A glutamine midway along a helix of the target sat at the heart of this site, where the starting binder met it with both aromatic rings and backbone hydrogen bonds. The target was a STAS/SEC14 domain-containing protein from Plesiocystis pacifica, and the binder was a 124-residue nanobody (VHH). Nothing here was measured: structures and outcomes alike were computational predictions.

Target sequence: MKHSMQWHDDLLVVAVEGLVKPEEARSLGLQMIEMLSDVRPRLVLLDYTRMTVALSLETRRATREVAEGLTWDRAAIYGITNINRMVLRVLVTLLGMANNTQFFATEAEARAWLQAHHA

Starting nanobody: QVQLVESVGGLVQPGDSLRLSCAASGPTSSIFLMAWFRQVPGKEREFVSHIFRGGITEYADSVEGRFTISRDSAKRTVYLQMNTLAPEDTAAYYCAAGAEARWNLYDPEDYDSWGQGTLVTVSS

Co-folded model of the target and the binder:
Amino acid sequence: MKHSMQWHDDLLVVAVEGLVKPEEARSLGLQMIEMLSDVRPRLVLLDYTRMTVALSLETRRATREVAEGLTWDRAAIYGITNINRMVLRVLVTLLGMANNTQFFATEAEARAWLQAHHA
Amino acid sequence: QVQLVESVGGLVQPGDSLRLSCAASGPTSSIFLMAWFRQVPGKEREFVSHIFRGGITEYADSVEGRFTISRDSAKRTVYLQMNTLAPEDTAAYYCAAGAEARWNLYDPEDYDSWGQGTLVTVSS
């Protein structure tokens, strides 16, 4: 069982499983950049419910490096432990993406937030 | 089945350049990225470069600045321009293609289709 990344209509759904190696973080990040390049709005749902291992220092570095090329209009992250949430919140803040990235306990809350904006 | 055919390699001198090509045929709409790997006898295949369908490229540290990956999407051909070749670049070069949702783009096991390989020899 491995990570997954799939379009569900106009939403890019990414699910993470177990441990994320530095090479995997870089590969997934590059794929996200490619898949989002021609899409508006860029909406991402990140499922961390099956992540079982804290993000290593090396994986955090790889994520930061690839994320410099990554942009989205909204990203919702759910199912993440407090430790990993704190790490990702710091990374998102350093990348200037804190206002369009939110953390939730459940998928239902995450999906509602992604859908809740009105003109 | 996607099929990949590499160009003929060659024997060159240190400092020379060589360009490899890889032509893809079959259900090529499934290709998300194409890559070059290389293998020295007795060692595992190692990542050289890849190019995504949208044009994003990446290179192994050992070849960055000397090698360039590019493509002609109209003909479904990917190229590897190898400049400033050195004896350590001697290897069998393999073209590879992968579909979406790859976990480690530097790992040969994550690629679905492979060419037969082509030998590049840089004299020592």

Residues are numbered sequentially along each chain, not by an antibody scheme. The glutamine was target Gln31, on a helical stretch from Glu23 to Met35, with Lys2, His3 and Met5 nearby. Of the nanobody's three binding loops, CDR1 laid Phe32 against target Gln31, Glu34 and Met35. CDR2 covered target Leu30, Gln31, Ile33 and Glu34 with Phe52, Gly54 and Ile56. In CDR3, the backbone of Ala101 and Arg102 hydrogen-bonded to target Gln31, while Trp103 reached toward the target's N-terminus and Tyr106 toward the start of the helix. Each trial mutated the current lead, the best design up to that point, and was judged against it.

In trial 1, mutating Gly98 to Val and Glu100 to Gln in CDR3 was predicted to make the nanobody bind better. Position 98 had no lasting contact with the target before or after. Binder Glu100 had grazed target Gln31 and Met35, and Gln100 grazed only Gln31, so the contacts did not explain the gain. Valine may have stiffened the loop, or losing a negative charge may have suited a helix bearing several glutamates. Both mutations were carried forward.

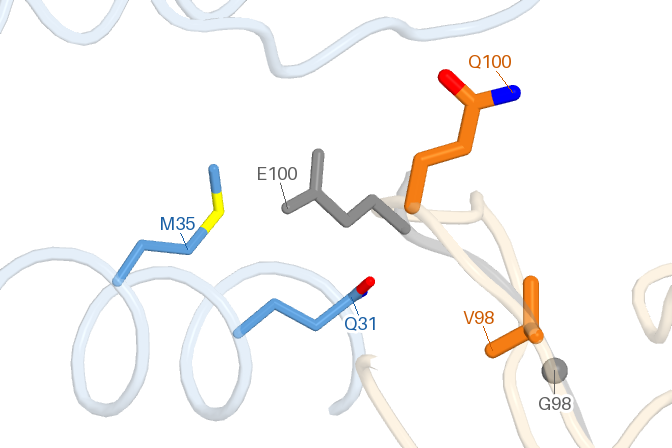
Glu100 to Gln and Gly98 to Val with target Gln31 and Met35, showing old side chains in gray, new ones in orange and target residues in blue. Dashes in these pictures mark polar contacts in a single prediction; the text follows the consensus of the predictions, so the two can differ.

For trial 2, our model estimated that Phe32 to Leu in CDR1, with Asn104 to Lys in CDR3, greatly diminished binding. In the current lead, Phe32 rested on target Gln31, Glu34 and Met35, and Asn104 brushed target Glu23, Glu24 and Ser27. The variant could not be placed reliably on the target, so its contacts were unknown. A lysine near glutamates might have looked attractive, but the pair was discarded, with no way to divide the blame.

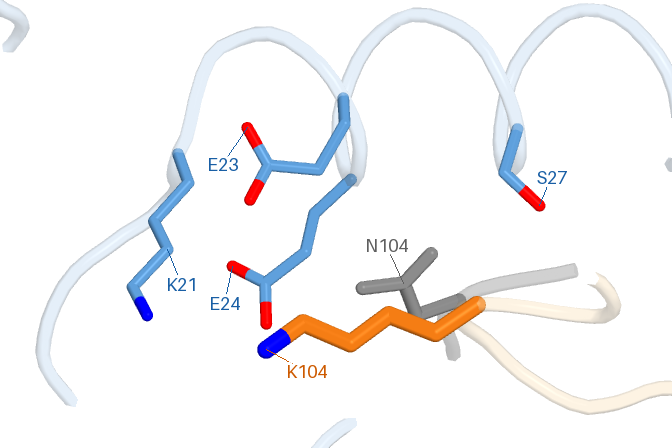
Asn104 to Lys with target Lys21, Glu23, Glu24 and Ser27.

Under the CDR3 mutations of trial 3, Ala101 to Phe, Asn104 to Gln and Leu105 to His, predicted binding was severely impaired. Binder Ala101 had sat against target Met5, and Asn104 had made only glancing contact. Leu105 had leaned on target Ser27 and Gln31, its backbone hydrogen-bonded to Ser27. No dependable complex emerged. Bulkier or more polar side chains may have upset a closely fitted loop, and none was kept.

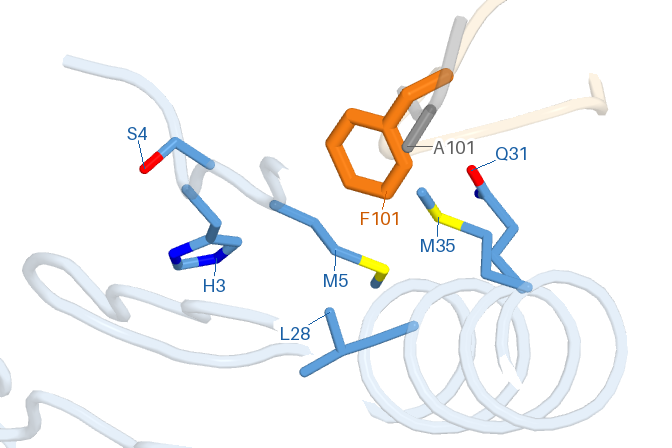
Ala101 to Phe among target residues including Met5, Leu28, Gln31 and Met35.

In trial 4, the Asp110 to Asn variant's predicted engagement with the target intensified greatly. This CDR3 position made no steady target contact as either residue. Elsewhere, binder Ala101 gained packing against target Met35 and binder Tyr106 against target Ser27, while Leu105 lost its packing on that serine. Asparagine is nearly the shape of aspartate but uncharged, so the effect may have come from a resettled loop or from less repulsion by the target's glutamates. The variant became the current lead.

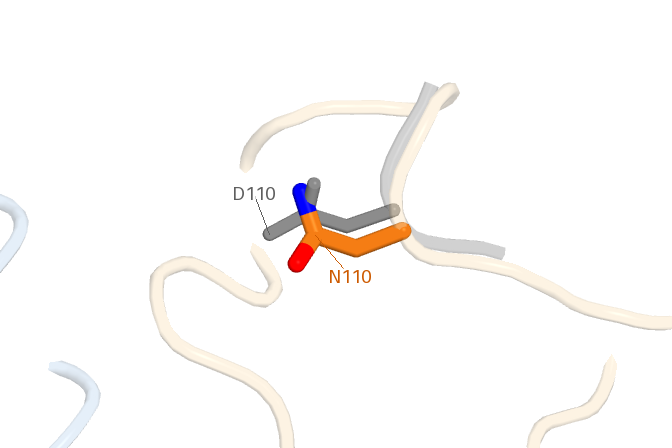
Asp110 to Asn, with no target residue near enough to be drawn.

Carrying Ser30 to Arg, Phe32 to Leu and Leu33 to Ala in CDR1, the nanobody of trial 5 was predicted to bind better than the current lead. Positions 30 and 33 had no persistent target contact in either form. Leu32 kept the phenylalanine's packing on target Glu34 but not on Gln31 or Met35, and binder Ile56 lost its contact with Glu34. These losses did not account for the gain, which may have reflected loop shape or added positive charge. All three mutations were carried forward. Leucine's acceptance here cast suspicion on Lys104 in trial 2, although the surrounding sequence differed.

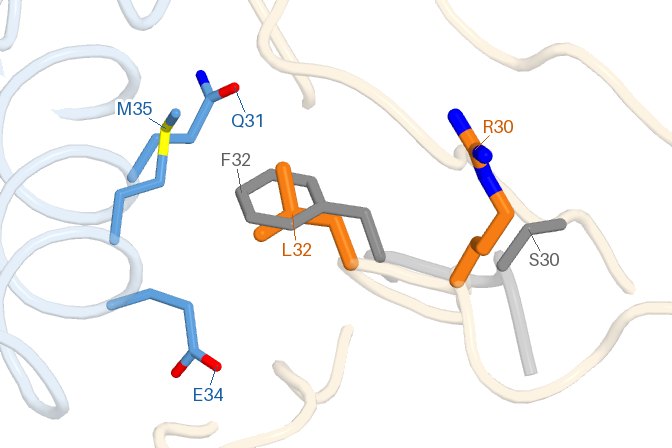
Phe32 to Leu and Ser30 to Arg with target Gln31, Glu34 and Met35.

In trial 6, Tyr106 to Phe in CDR3 was predicted to make the nanobody bind far worse. The tyrosine had lain against target Glu23, Arg26 and Ser27, whereas the variant found no convincing position and was dropped. This mutation removed only a hydroxyl group. That group probably suited the polar surroundings, though no hydrogen bond from it had been identified.

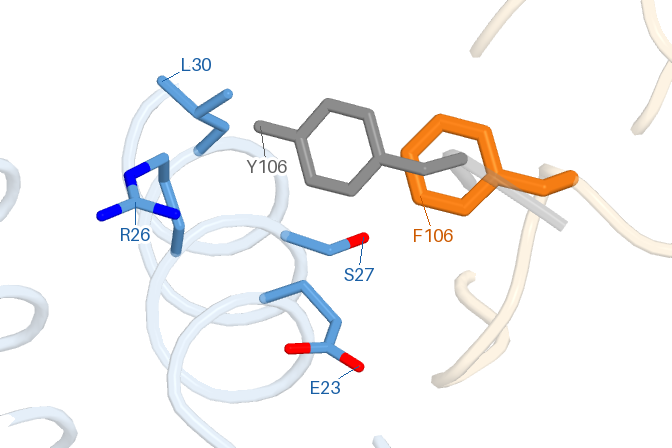
Tyr106 to Phe with target Glu23, Arg26, Ser27 and Leu30.

For trial 7, our model estimated that Ala101 to Leu, Trp103 to Gln and Asn104 to Arg sharply diminished binding. In the current lead's CDR3, Ala101 nestled against target Met5 and Met35, Trp103 against Lys2 and His3, and Asn104 now against Glu24. The variant's placement was too uncertain to interpret. Crowding at the methionines, loss of the broad tryptophan ring and a poorly fitting arginine were all plausible causes. The current lead stayed.

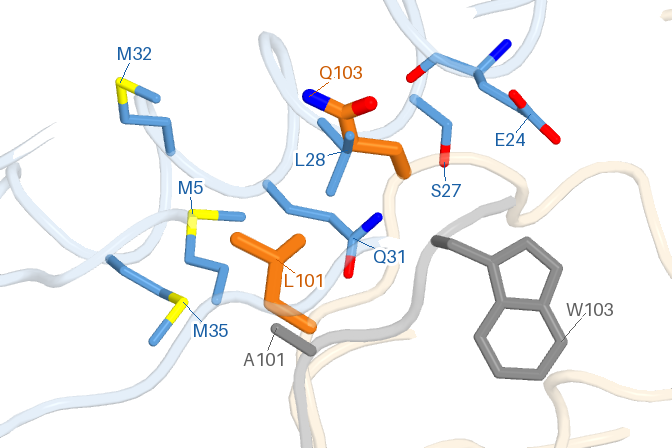
Trp103 to Gln and Ala101 to Leu, overlaid on the earlier design's pose, with target residues including Met5, Leu28, Gln31 and Met35.

Under Asn104 to Ser and Tyr106 to Val, in trial 8, computed binding was badly impaired. Both mutations shortened CDR3 side chains that had covered the start of the target helix, Asn104 at Glu24 and Tyr106 at Glu23, Arg26 and Ser27. No trustworthy bound structure resulted, and the pair was set aside. Valine lacks both ring and hydroxyl, so the result agreed with trial 6 and said little about the serine.

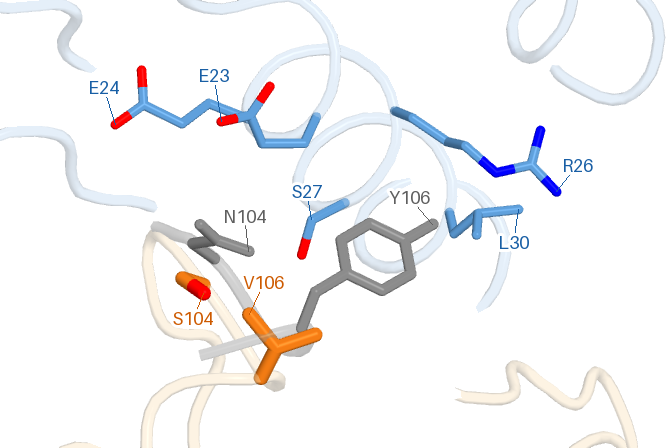
Tyr106 to Val and Asn104 to Ser with target Glu23, Glu24, Arg26, Ser27 and Leu30.

Trial 9 combined Arg102 to Asn, Trp103 to Phe and Tyr106 to Arg in CDR3, and the variant's predicted engagement faded steeply. Binder Arg102 had hydrogen-bonded to target Gln31 through its backbone, while Trp103 had covered target Lys2 and His3. The new contacts could not be established. An arginine replacing Tyr106 might have been repelled by target Arg26, but simply losing the tyrosine could have been enough. None of the mutations was retained.

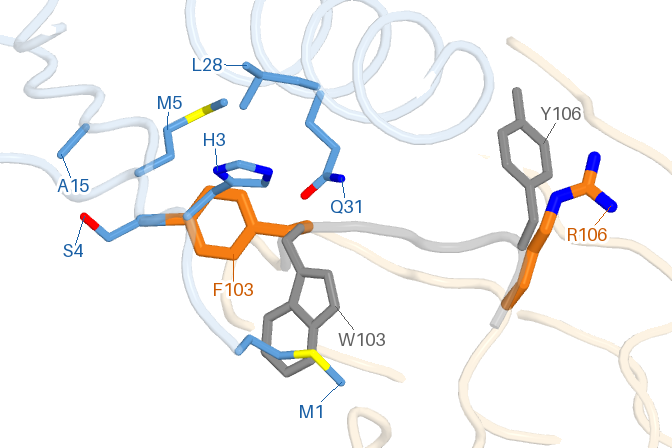
Trp103 to Phe and Tyr106 to Arg with target residues including His3, Met5, Leu28 and Gln31.

Carrying Leu105 to Phe alone, the nanobody of trial 10 was expected to bind far worse than the current lead. This CDR3 leucine had rested on target Gln31 while its backbone hydrogen-bonded to target Ser27. With phenylalanine, no well-defined complex was found, and the mutation was rejected. Both side chains are hydrophobic, so shape was the likelier problem: a larger, rigid ring may have kept the backbone from approaching the helix.

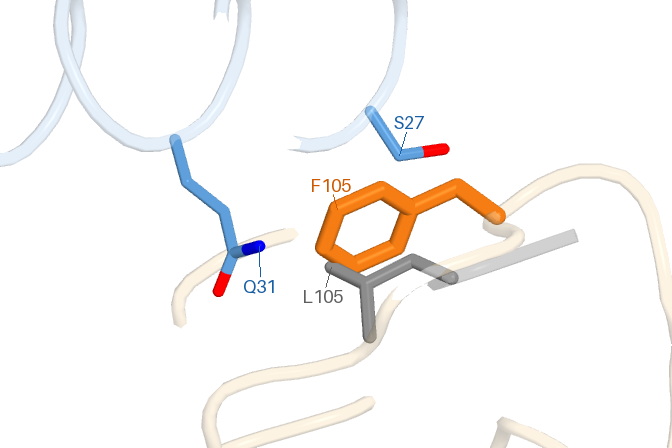
Leu105 to Phe with target Ser27 and Gln31.

In trial 11, Glu58 to Lys in CDR2 and Arg102 to Tyr in CDR3 were predicted to make binding far worse. In the current lead, Glu58 formed a salt bridge with target Arg26 and touched Leu30, and the Arg102 backbone bonded to target Gln31. The variant had no reliable binding geometry and was discarded. Reversing the charge at position 58 plausibly turned attraction into repulsion, though the tyrosine's share was unknown.

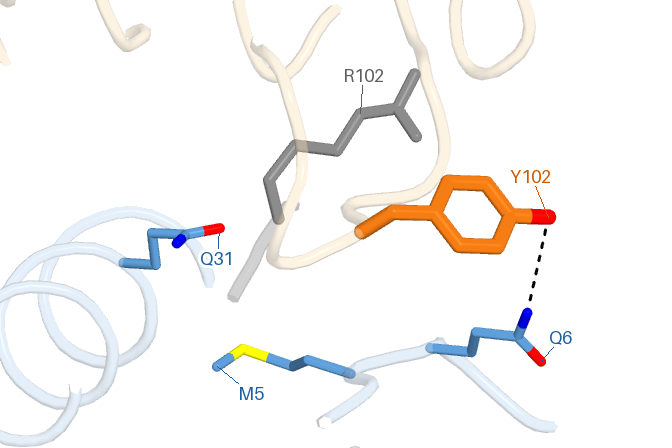
Arg102 to Tyr with target Met5, Gln6 and Gln31.

For trial 12, our model estimated that Gly55 to Ser in CDR2, with Leu105 to Phe in CDR3, strongly diminished binding. Binder Gly55 had only skimmed target Glu34, whereas Leu105 had engaged Ser27 and Gln31. The variant could not be positioned with confidence and was not kept. Phe105 had produced a large loss by itself, so nothing could be concluded about the serine.

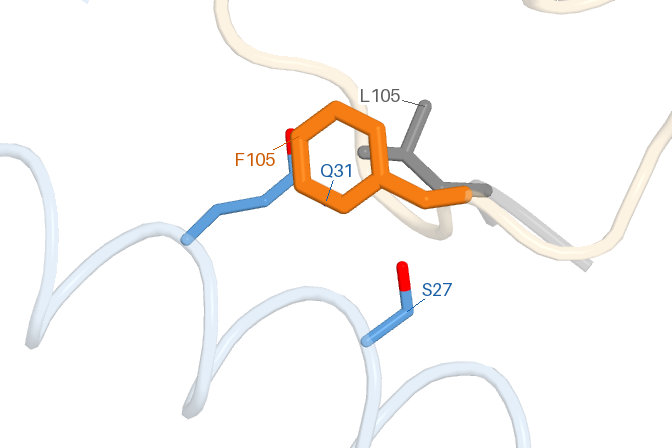
Leu105 to Phe, overlaid on the earlier design's pose, with target Ser27 and Gln31.

Under Arg53 to Phe in CDR2, in trial 13, predicted binding was roughly preserved. Old and new side chains alike only grazed target Glu34. Since swapping a positive charge for an aromatic ring mattered so little, the arginine had probably gained little from lying near that glutamate. The current lead kept Arg53.

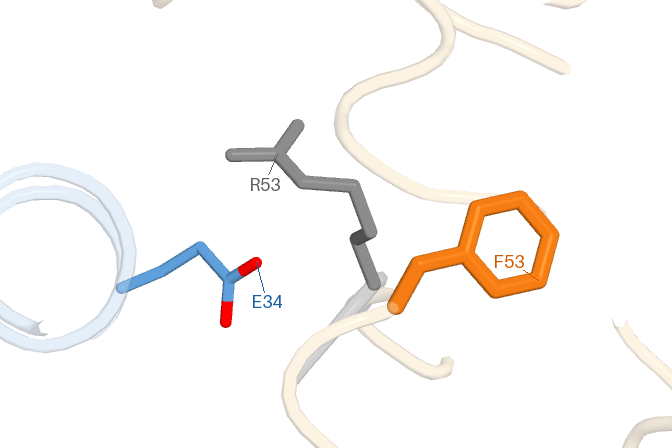
Arg53 to Phe with target Glu34.

Trial 14 paired Glu58 to Asp in CDR2 with Leu105 to Tyr in CDR3, and the variant's modelled engagement fell drastically. No credible arrangement on the target was obtained. Aspartate kept the charge but may have been too short for the salt bridge to target Arg26. Tyrosine, like phenylalanine before it, put a ring where leucine had met target Ser27 and Gln31. Either could have been responsible, and both were dropped.

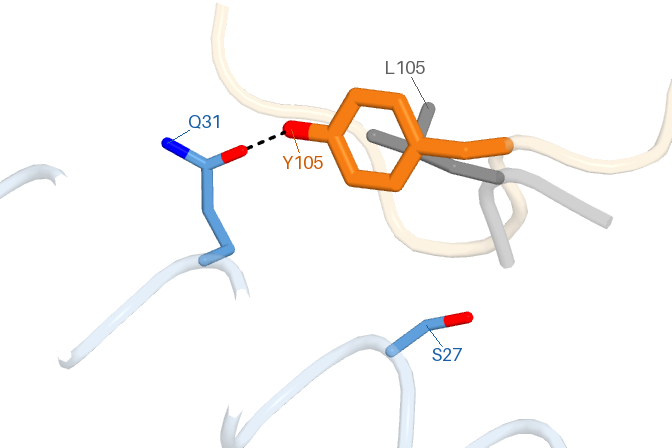
Leu105 to Tyr with target Ser27 and Gln31.

Carrying Leu32 to Arg in CDR1, the nanobody of trial 15 was predicted to bind worse than the current lead. Leucine had simply packed against target Glu34, while arginine formed a salt bridge with it and also lay against target Met35. The contacts alone therefore did not explain the loss. The cost of stripping water from the charges and ordering a long side chain may have outweighed the new interactions. Leu32 stayed.

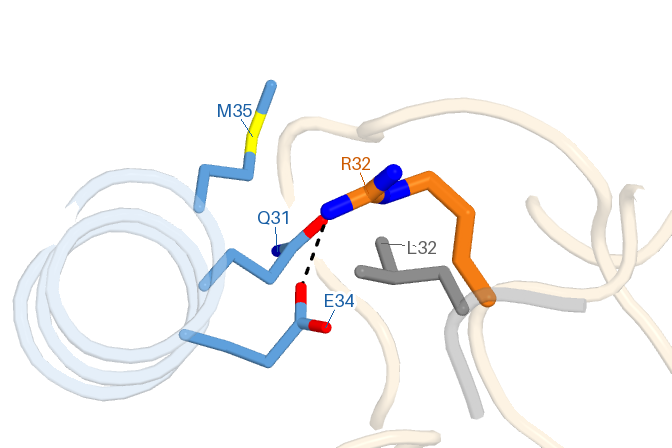
Leu32 to Arg with target Gln31, Glu34 and Met35.

The best design overall was that of trial 5, predicted to bind far better than the starting nanobody, with a confidently modelled interface. It carried Ser30 to Arg, Phe32 to Leu, Leu33 to Ala, Gly98 to Val, Glu100 to Gln and Asp110 to Asn.

Final nanobody: QVQLVESVGGLVQPGDSLRLSCAASGPTSRILAMAWFRQVPGKEREFVSHIFRGGITEYADSVEGRFTISRDSAKRTVYLQMNTLAPEDTAAYYCAAVAQARWNLYDPENYDSWGQGTLVTVSS

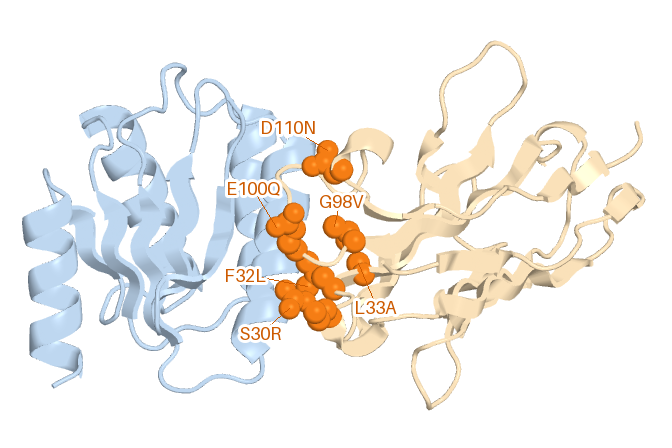
The whole final complex, with the target in pale blue, the binder in pale orange and side chains that differ from the start as orange spheres.

The predictions favored a binder whose CDR3 backbone hydrogen-bonded to the target helix, from Arg102 to target Gln31 and from Leu105 to target Ser27. The clearest side-chain preferences were leucine over an aromatic ring at binder position 105 and tyrosine, with its hydroxyl, at 106. Less certainly, because they were only mutated in combination, the predictions favored small Ala101 against target Met5 and Met35, broad Trp103 against Lys2 and His3, neutral Asn104 beside Glu24, and acidic Glu58 opposite Arg26. Binder Phe52, Gly54 and Ile56 held the helix from target Leu30 to Glu34 but were never varied. At binder position 32, leucine fared better than arginine, while position 53 tolerated either arginine or phenylalanine.

The predicted gains came with mutations at the rim of the interface or away from it, most clearly the neutral amide at binder position 110. Each accepted step made the binder less negative or more positive, yet no variant that added a positive charge at a contacting position improved. What the predictions most consistently disfavored was remodelling binder residues 101 to 106, where every variant tried fared far worse.